# Swapping side chains on a nanobody against YdaT

The starting design is a nanobody modelled against a YdaT toxin domain-containing protein from Enterobacterales. It sits across a loop and the neighboring helices, making most of its contacts through CDR3.

Target sequence: MKINEIKLLAIELEEWAMKDGRKGGWKKIVPLITAHHYGDLLDSLADIVDPSEYARCLHNNTQIIQRAFRNDTPNYRGQAAALAPAIRAAMDAELAGQHDLHNLVAIANRECIEATSAVLTGKPVQVIRKETAEAIQALADLIPGVSIQFKHISPHAV

Starting nanobody: QVQLVESGGGLVQAGGSLRLSCAVSGRVDDDWVFGWFRQAPGKEREFVAGINWSGDRKYVADSAKGRFTISRDNAKNSVYLQMDSLKPEDTALYYCAASENLSRKRMLKPESYDYWGQGTQVTVSS

Predicted complex (target, then binder):
């Protein structure tokens, strides 16, 4: 992969990370990139159930990706070239609006971690309900033709 | 621009203990990874243990699990390998290595590390 191709991808990657103008954009795209990466440069996020371990691995993967594209050395160019197919696959799946299995699974795993983290850190019940509903919806998106409807069972309905 | 100097090797009886030290000079941040590798004569270098500078990511090879402990001391800019219940099979030249952050799979591989010490000899007699 040529140096100018890496630099163009770096610009595109930074724009993708900042798409919504928010600081959390890297947290959303790095799980997608990781799900398309088959080499040894990134730690898998798919098998992590502990929110603290997930956050550590997500941070580490984010740093690996950022350094590979923000530095211009032979080593980092080699890493960027190795990461490029995963970045392109994740971008293409999101931009095309396709229900790419890798992206859907990465989103479902992230939403589940966010829901369990909200419980473990003692968030307000309305936050826990929101995060849990998002996790359930993300899991349902793995199954074609399934719709989810949430029913609130009020304590006062007895 | 990062330099690593190992110390603490020597001759020890089987069942004994040693503590290896790796003095780190130069600029590192919390995501830098440090590994201990060993090489017996005629063998490939093999991973023993790894740690990041913040100390929250640690790994120990199966052959050393329960016997060796990796730690670091930011005040002394050092990484340590505490080796207990030593066996003759642990006889090797032990190296400290460092790189900017690595995945777990890359942490196990000597070729992933950019900086190496000169090594310290550990000899375990039966």
């Amino acid at each position: 992969m040529k140096i100018n191709e890496i630099k163009l991808l770096a610009i595109e990657l930074e724009e993708w990370a900042m798409k919504d103008g928010r600081k959390g954009g890297w947290k959303k795209i790095v799980p997608l990139i990781t799900a398309h990466h088959y080499g040894d440069l990134l730690d898998s996020l798919a098998d992590i159930v502990d929110p603290s371990e997930y956050a550590r691995c997500l941070h580490n993967n984010t740093q690996i990706i950022q350094r590979a594209f923000r530095n211009d050395t032979p080593n980092y160019r080699g890493q960027a070239a190795a990461l490029a197919p995963a970045i392109r696959a994740a971008m293409d799946a999101e931009l095309a609006g396709q229900h790419d299995l890798h992206n859907l699974v990465a989103i479902a795993n992230r939403e589940c971690i966010e829901a369990t983290s909200a419980v473990l850190t003692g968030k307000p019940v309305q936050v826990i309900r929101k995060e849990t509903a998002e996790a359930i919806q993300a899991l349902a998106d793995l199954i074609p033709g399934v719709s989810i409807q949430f029913k609130h069972i009020s304590p006062h309905a007895v | 621009q990062v330099q690593l100097v190992e110390s603490g090797g020597g001759l020890v009886q089987a069942g004994g203990s040693l503590r290896l030290s790796c003095a780190v000079s130069g600029r590192v941040d919390d995501d830098w990874v440090f590994g201990w590798f060993r090489q017996a004569p005629g063998k490939e270098r093999e991973f023993v243990a790894g740690i990041n500078w913040s100390g929250d990511r640690k790994y120990v090879a199966d052959s050393a699990k329960g016997r060796f402990t990796i730690s670091r001391d930011n005040a002394k800019n050092s990484v340590y390998l505490q080796m207990d219940s030593l066996k003759p099979e642990d006889t090797a030249l032990y190296y400290c290595a460092a790189s900017e952050n690595l995945s777990r799979k890359r942490m196990l591989k000597p070729e992933s590390y950019d900086y190496w010490g000169q090594g310290t000899q550990v000899t375990v007699s039966s």

Numbering is sequential along each chain and follows no antibody scheme. The binder's stretch from Ser103 to Arg106 lies along the target's acidic loop, Asp40 to Asp43. On the helical side, binder Asp29 and Glu100 form salt bridges with target Arg67, while binder Arg57 reaches both target Asp43 and Asn60.

Each trial is built on and compared with the best design so far, called the reference. All structures and outcomes here are computed predictions, and real binding may differ.

## Trial 1: R104M and D114E

What happens with methionine at 104 and a longer acid at 114?

Result: The pair ranks worse. Binder Arg104 has a salt bridge to target Glu53 that methionine cannot make, while Asp114 only grazes target Asn75. The variant has no reliable pose, so the cause remains open.

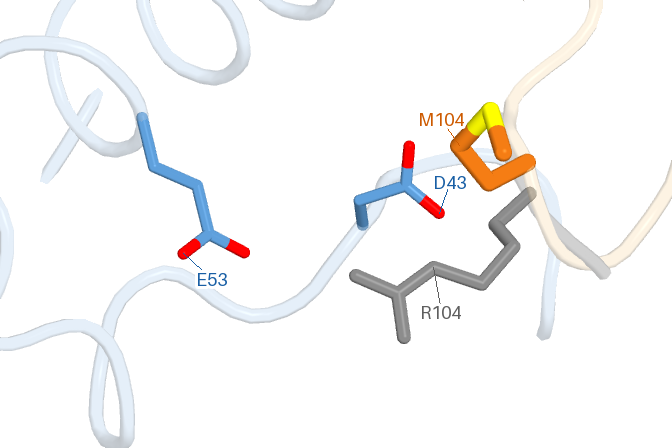
R104M, with the old side chain in gray, the new in orange, and target Asp43 and Glu53 in blue. The close-ups each come from a single predicted structure, whose polar contacts are dashed; the text goes by what most predictions agree on, which may be fewer bonds.

## Trial 2: S103P

How does proline fare at 103?

Result: It is strongly disfavored by the calculation. Binder Ser103 hydrogen-bonds to the target's Asp40 backbone and rests against Leu41 and Leu42. Proline removes the hydroxyl and restricts the backbone, either of which could spoil that fit.

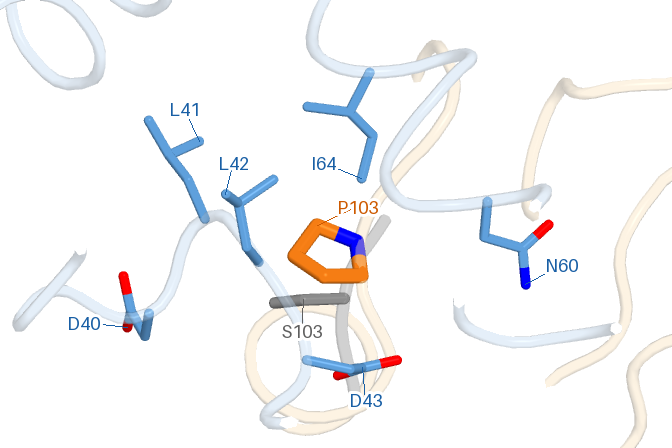
S103P beside the target's Asp40 to Asp43.

## Trial 3: R57D and N101F

What about an acid at 57 with an aromatic ring at 101?

Result: This is a large predicted loss. Aspartate would put a like charge near target Asp43, the salt-bridge partner of binder Arg57. Phenylalanine also lacks the amide with which Asn101 can hydrogen-bond to target Asn60. Either swap could be responsible.

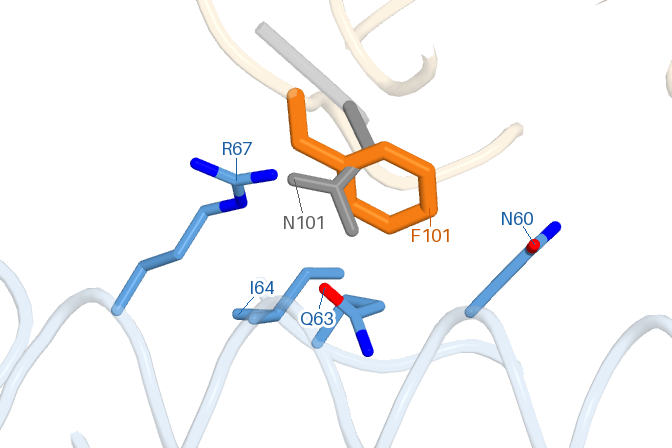
N101F with target Asn60, Gln63 and Arg67.

## Trial 4: E100D and R104P

What follows from a shorter acid at 100 and proline at 104?

Result: The design ranks far worse. Binder Glu100 reaches target Arg67 and Tyr76, and aspartate may fall short. Proline could also disturb the backbone hydrogen bond from position 104 to target Asp43.

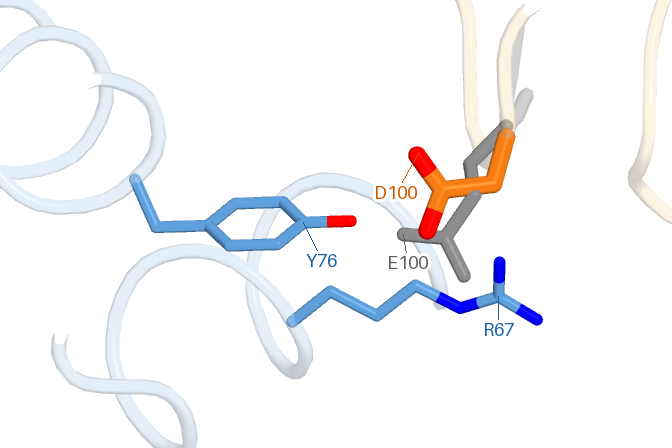
E100D overlaid on the reference pose, near target Arg67 and Tyr76.

## Trial 5: R57H and S103T

Can histidine and threonine stand in for arginine and serine?

Result: Together they are predicted to be very damaging. Histidine is shorter than arginine and mostly neutral, so the salt bridge to target Asp43 probably suffers. Threonine keeps a hydroxyl, but its extra methyl might crowd the target loop.

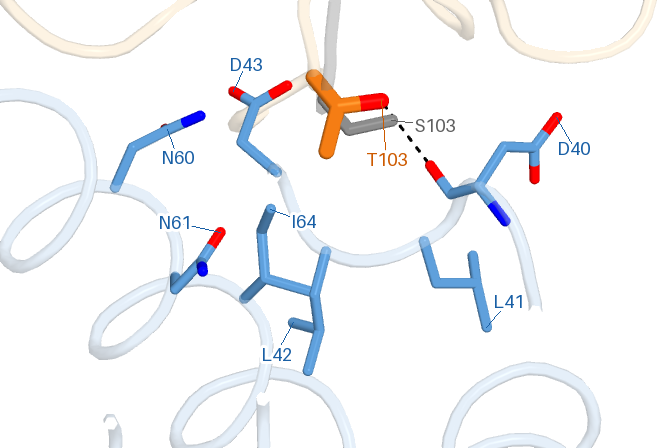
S103T with target Asp40, Leu41, Leu42 and Asn60.

## Trial 6: D31S and N101D

What if an acid leaves position 31 and another appears at 101?

Result: The calculation strongly disfavors the combination. In the reference, binder Asp31 hydrogen-bonds to target His59, and Asn101 to target Asn60. Both links may be disturbed, though the variant cannot be placed well enough to tell.

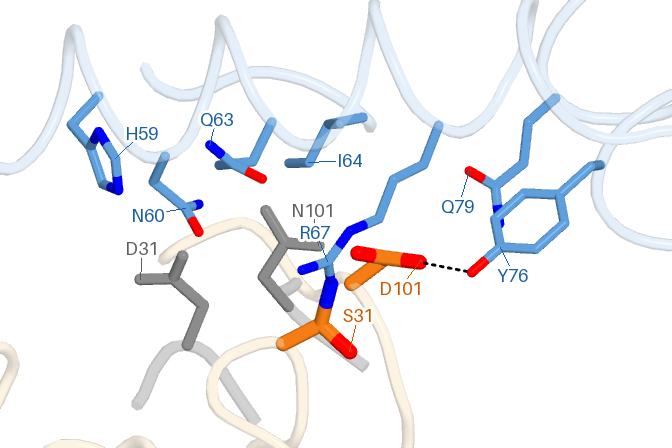
N101D and D31S near target His59, Asn60 and Gln63.

## Trial 7: R57F and L102E

How do a ring at 57 and a charge at 102 compare?

Result: They rank far worse. Phenylalanine cannot form arginine's salt bridge to target Asp43. Binder Leu102 bonds to target Asn60 through its backbone, so that contact says little about glutamate's effect.

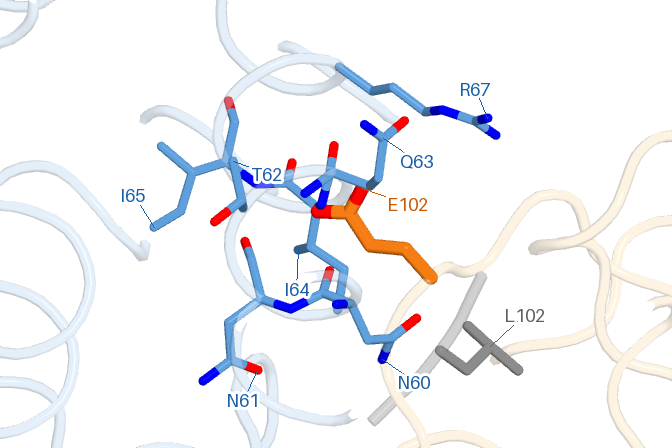
L102E superimposed on the reference pose, by target Asn60 and Ile64.

## Trial 8: D56T and L102N

What do neutral polar residues do at 56 and 102?

Result: A large predicted loss follows. Binder Asp56 lies against target Arg56, so threonine may forfeit some charge attraction. Asparagine makes the binder's position 102 more polar, but the two effects cannot be separated.

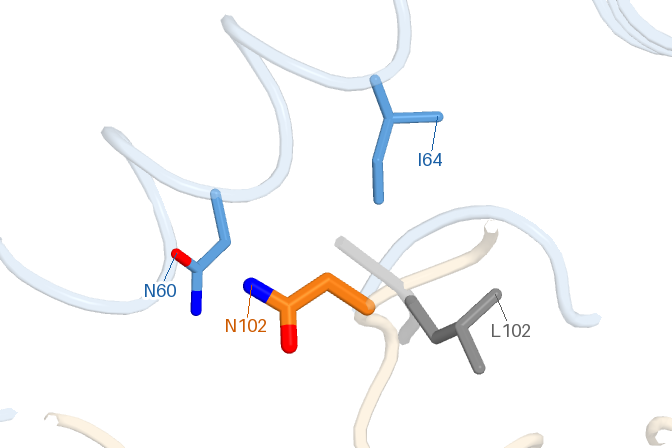
L102N beside target Asn60 and Ile64.

## Trial 9: N101P and K105Y

What comes of proline at 101 and tyrosine at 105?

Result: The pair is favored by the calculation and enters the reference. Binder Pro101 gives up asparagine's hydrogen bonds to target Asn60 and nestles against Gln63 and Arg67. Binder Tyr105 keeps lysine's contact with target Asp40 and adds Asp43, which binder Ser103 now touches too. A stiffer loop or broader packing may explain the gain, but neither swap can be credited alone.

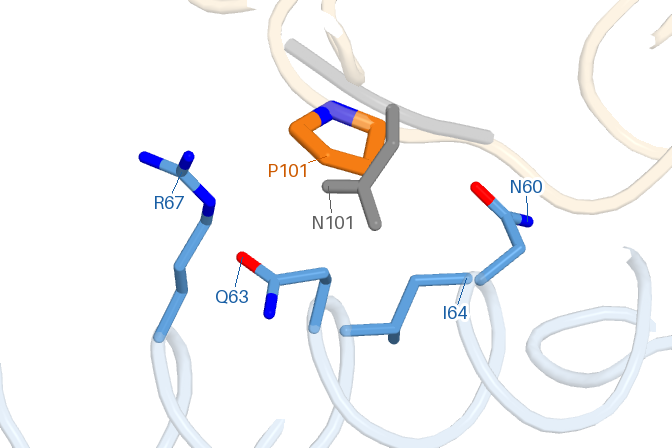
N101P with target Asn60, Gln63 and Arg67.

## Trial 10: Y105F

Does the hydroxyl at 105 matter?

Result: Removing it is predicted to be very damaging. Binder Tyr105 lies against target Asp40 and Asp43, a polar patch that plausibly suits tyrosine better than phenylalanine. Those packing contacts alone do not explain so large a loss.

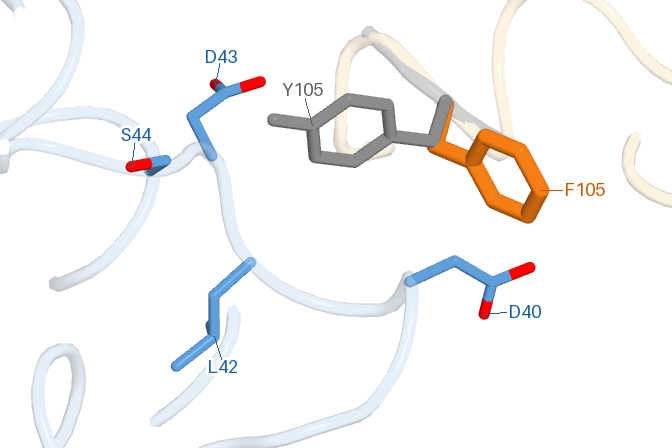
Y105F overlaid on the reference pose, near target Asp40, Asp43 and Ser44.

## Trial 11: R57N

Can an amide serve at 57?

Result: Asparagine ranks far worse. In this reference, binder Arg57 forms a salt bridge with target Asp43, hydrogen-bonds to Asn60 and leans on Arg56. A short, neutral side chain probably cannot cover that span.

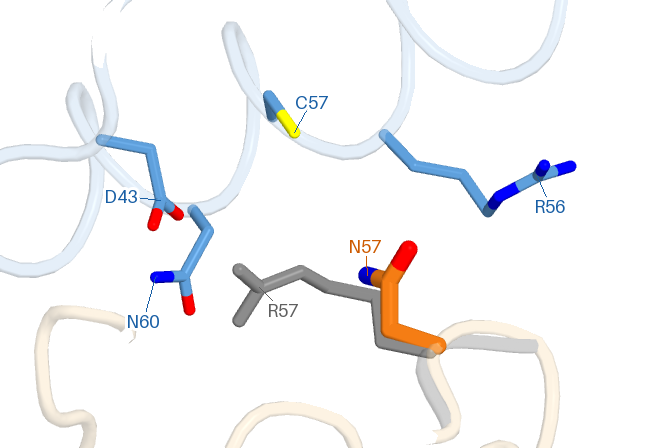
R57N placed on the reference pose, with target Asp43, Arg56 and Asn60.

## Trial 12: D31F and R104Q

What if two charged residues become phenylalanine and glutamine?

Result: This is a large predicted gain, and both swaps are carried forward. Binder Phe31 loses aspartate's hydrogen bond to target His59 but lies against both His59 and Gln63, which may suit a broad ring. Binder Gln104 keeps the backbone bond to target Asp43 and adds packing there, while Tyr105 loses its own. Arg104 already lacks its bridge to target Glu53 in the outgoing reference, so its charge may be dispensable. Each swap's share is unknown.

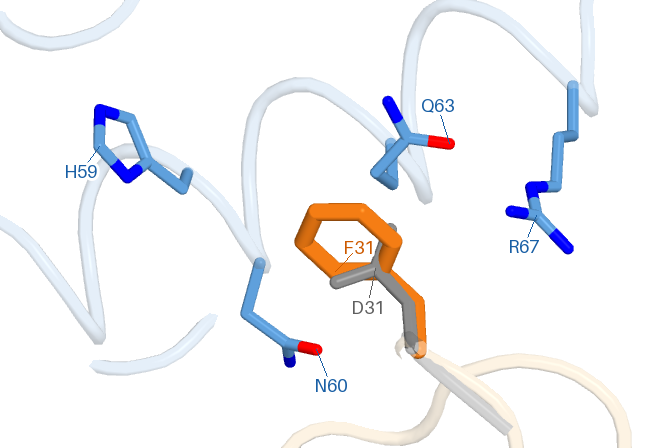
D31F beside target His59 and Gln63.

## Trial 13: E100Y and L102F

How do aromatic rings fare at 100 and 102?

Result: They are heavily disfavored by the calculation. Tyrosine removes the charge that pairs binder Glu100 with target Arg67, and added bulk at 102 might displace the backbone bond to target Asn60.

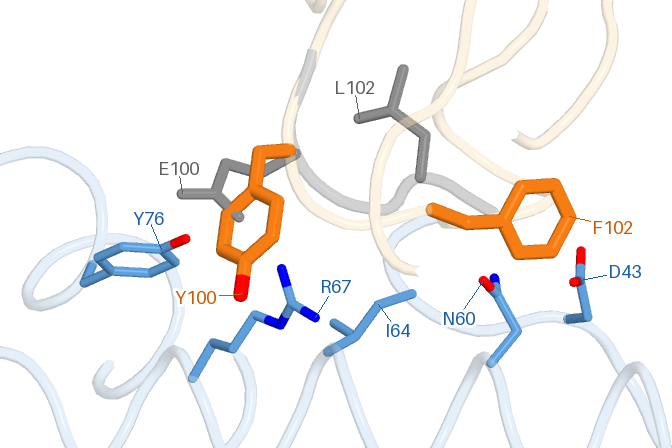
E100Y and L102F overlaid on the reference pose, near target Asn60, Arg67 and Tyr76.

## Trial 14: F31H and Y105G

What about histidine at 31 with glycine at 105?

Result: The predicted loss is large. Histidine offers target His59 and Gln63 a smaller, more polar ring. Glycine deletes the side chain resting on target Asp40 and may loosen CDR3. No dependable pose distinguishes these explanations.

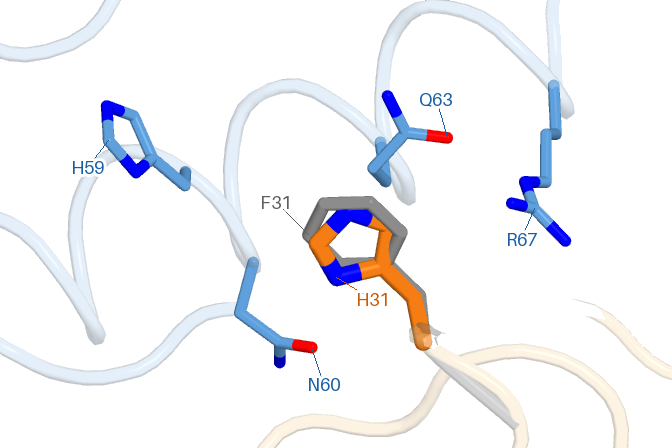
F31H superimposed on the reference pose, by target His59 and Gln63.

## Trial 15: E100L and L102P

Where do leucine at 100 and proline at 102 leave the design?

Result: It ranks far worse. Leucine can make neither glutamate's salt bridge to target Arg67 nor its hydrogen bond to Tyr76. Proline may also distort the binder backbone where it meets target Asn60.

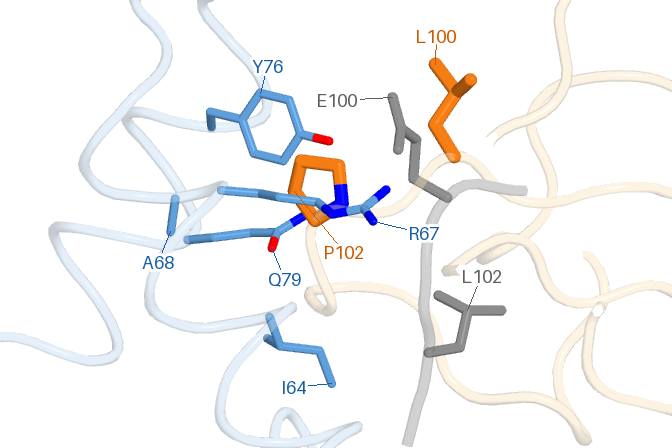
E100L and L102P placed on the reference pose, with target Ile64, Arg67 and Tyr76.

## Trial 16: R57F

What does phenylalanine at 57 do on its own?

Result: It is predicted to be highly damaging, even without the L102E of trial 7. The ring offers packing surface, but apparently that cannot replace arginine's polar bonds to target Asp43 and Asn60.

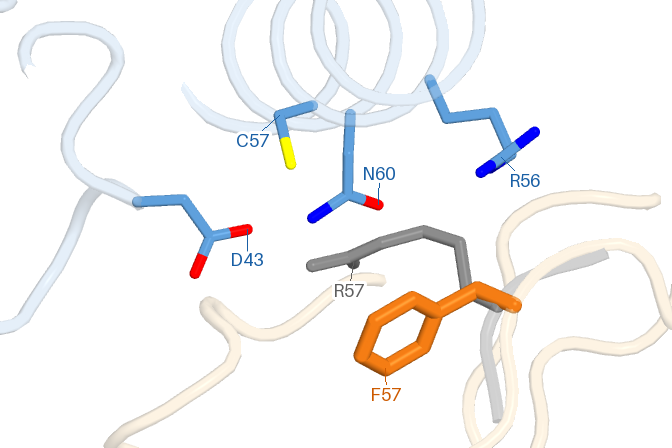
R57F overlaid on the reference pose, near target Asp43, Arg56 and Asn60.

## Trial 17: L108K

What is the effect of lysine at 108?

Result: The swap is predicted to be advantageous and joins the reference. Neither leucine nor lysine touches the target consistently, although binder Glu100 gains packing against target Tyr76. The contacts give no direct explanation, and a shift in CDR3 is only a possibility.

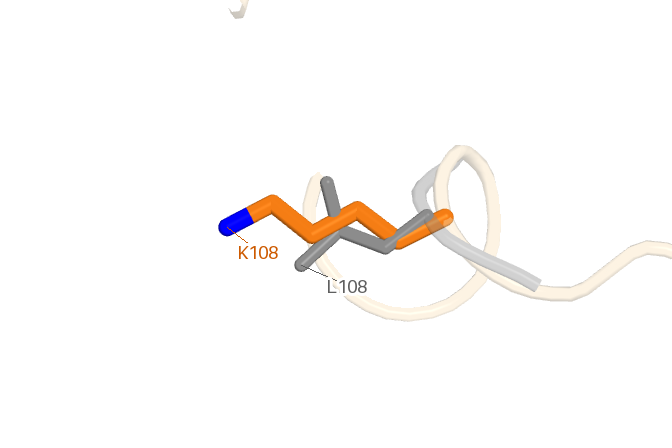
L108K, with no target residue near enough to draw.

## Trial 18: R57S

How does a small polar residue fare at 57?

Result: Serine is strongly disfavored by the calculation. It merely brushes target Arg56, and arginine's bonds to target Asp43 and Asn60 are gone. Binder Gln104 gains packing against Asp43, seemingly too little to compensate.

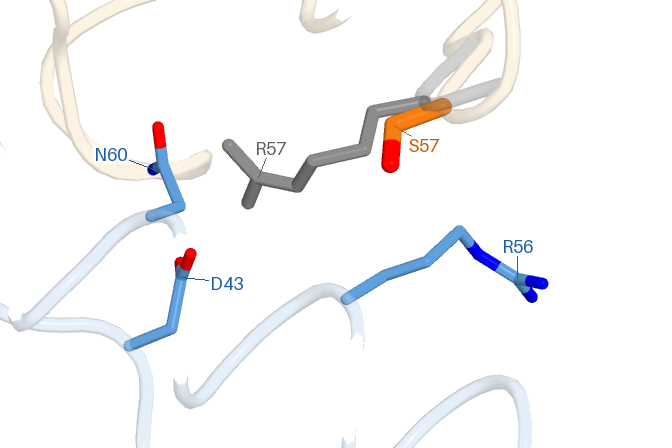
R57S with target Asp43, Arg56 and Asn60.

## The final design

The best design comes from trial 17 and carries D31F, N101P, R104Q, K105Y and L108K. It ranks far better than the start, and its interface is predicted with confidence.

Final sequence: QVQLVESGGGLVQAGGSLRLSCAVSGRVDDFWVFGWFRQAPGKEREFVAGINWSGDRKYVADSAKGRFTISRDNAKNSVYLQMDSLKPEDTALYYCAASEPLSQYRMKKPESYDYWGQGTQVTVSS

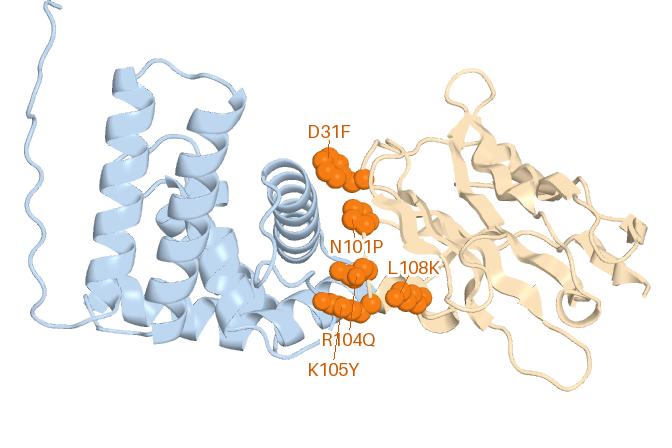
The final complex, with the target pale blue, the binder pale orange and the changed side chains as orange spheres.

## What this target wants

Along the target's acidic loop, the predictions favor positive charges and hydrogen-bonding groups. Binder Arg57 pairs with target Asp43, while binder Arg106 and Lys109 pair with Asp40. Binder Ser103 bonds to the target backbone at Asp40, and Tyr105 now does so at Ser44. Single swaps give the clearest support for arginine at 57 and tyrosine at 105.

Along the helices, the favored binder offers acids at 29 and 100 to target Arg67, with Phe31 and Pro101 packing around target Gln63. Backbone bonds from binder Leu102 and Gln104 tie CDR3 to target Asn60 and Asp43. Phe31, Pro101 and Gln104 are supported only by paired swaps, whereas lysine at 108, outside the contact surface, is favored on its own.

The predictions argue against shortening or neutralizing binder Arg57 and against removing the Tyr105 hydroxyl. They also disfavor proline at 103 and, less certainly because those swaps come in pairs, replacing Glu100 or Leu102.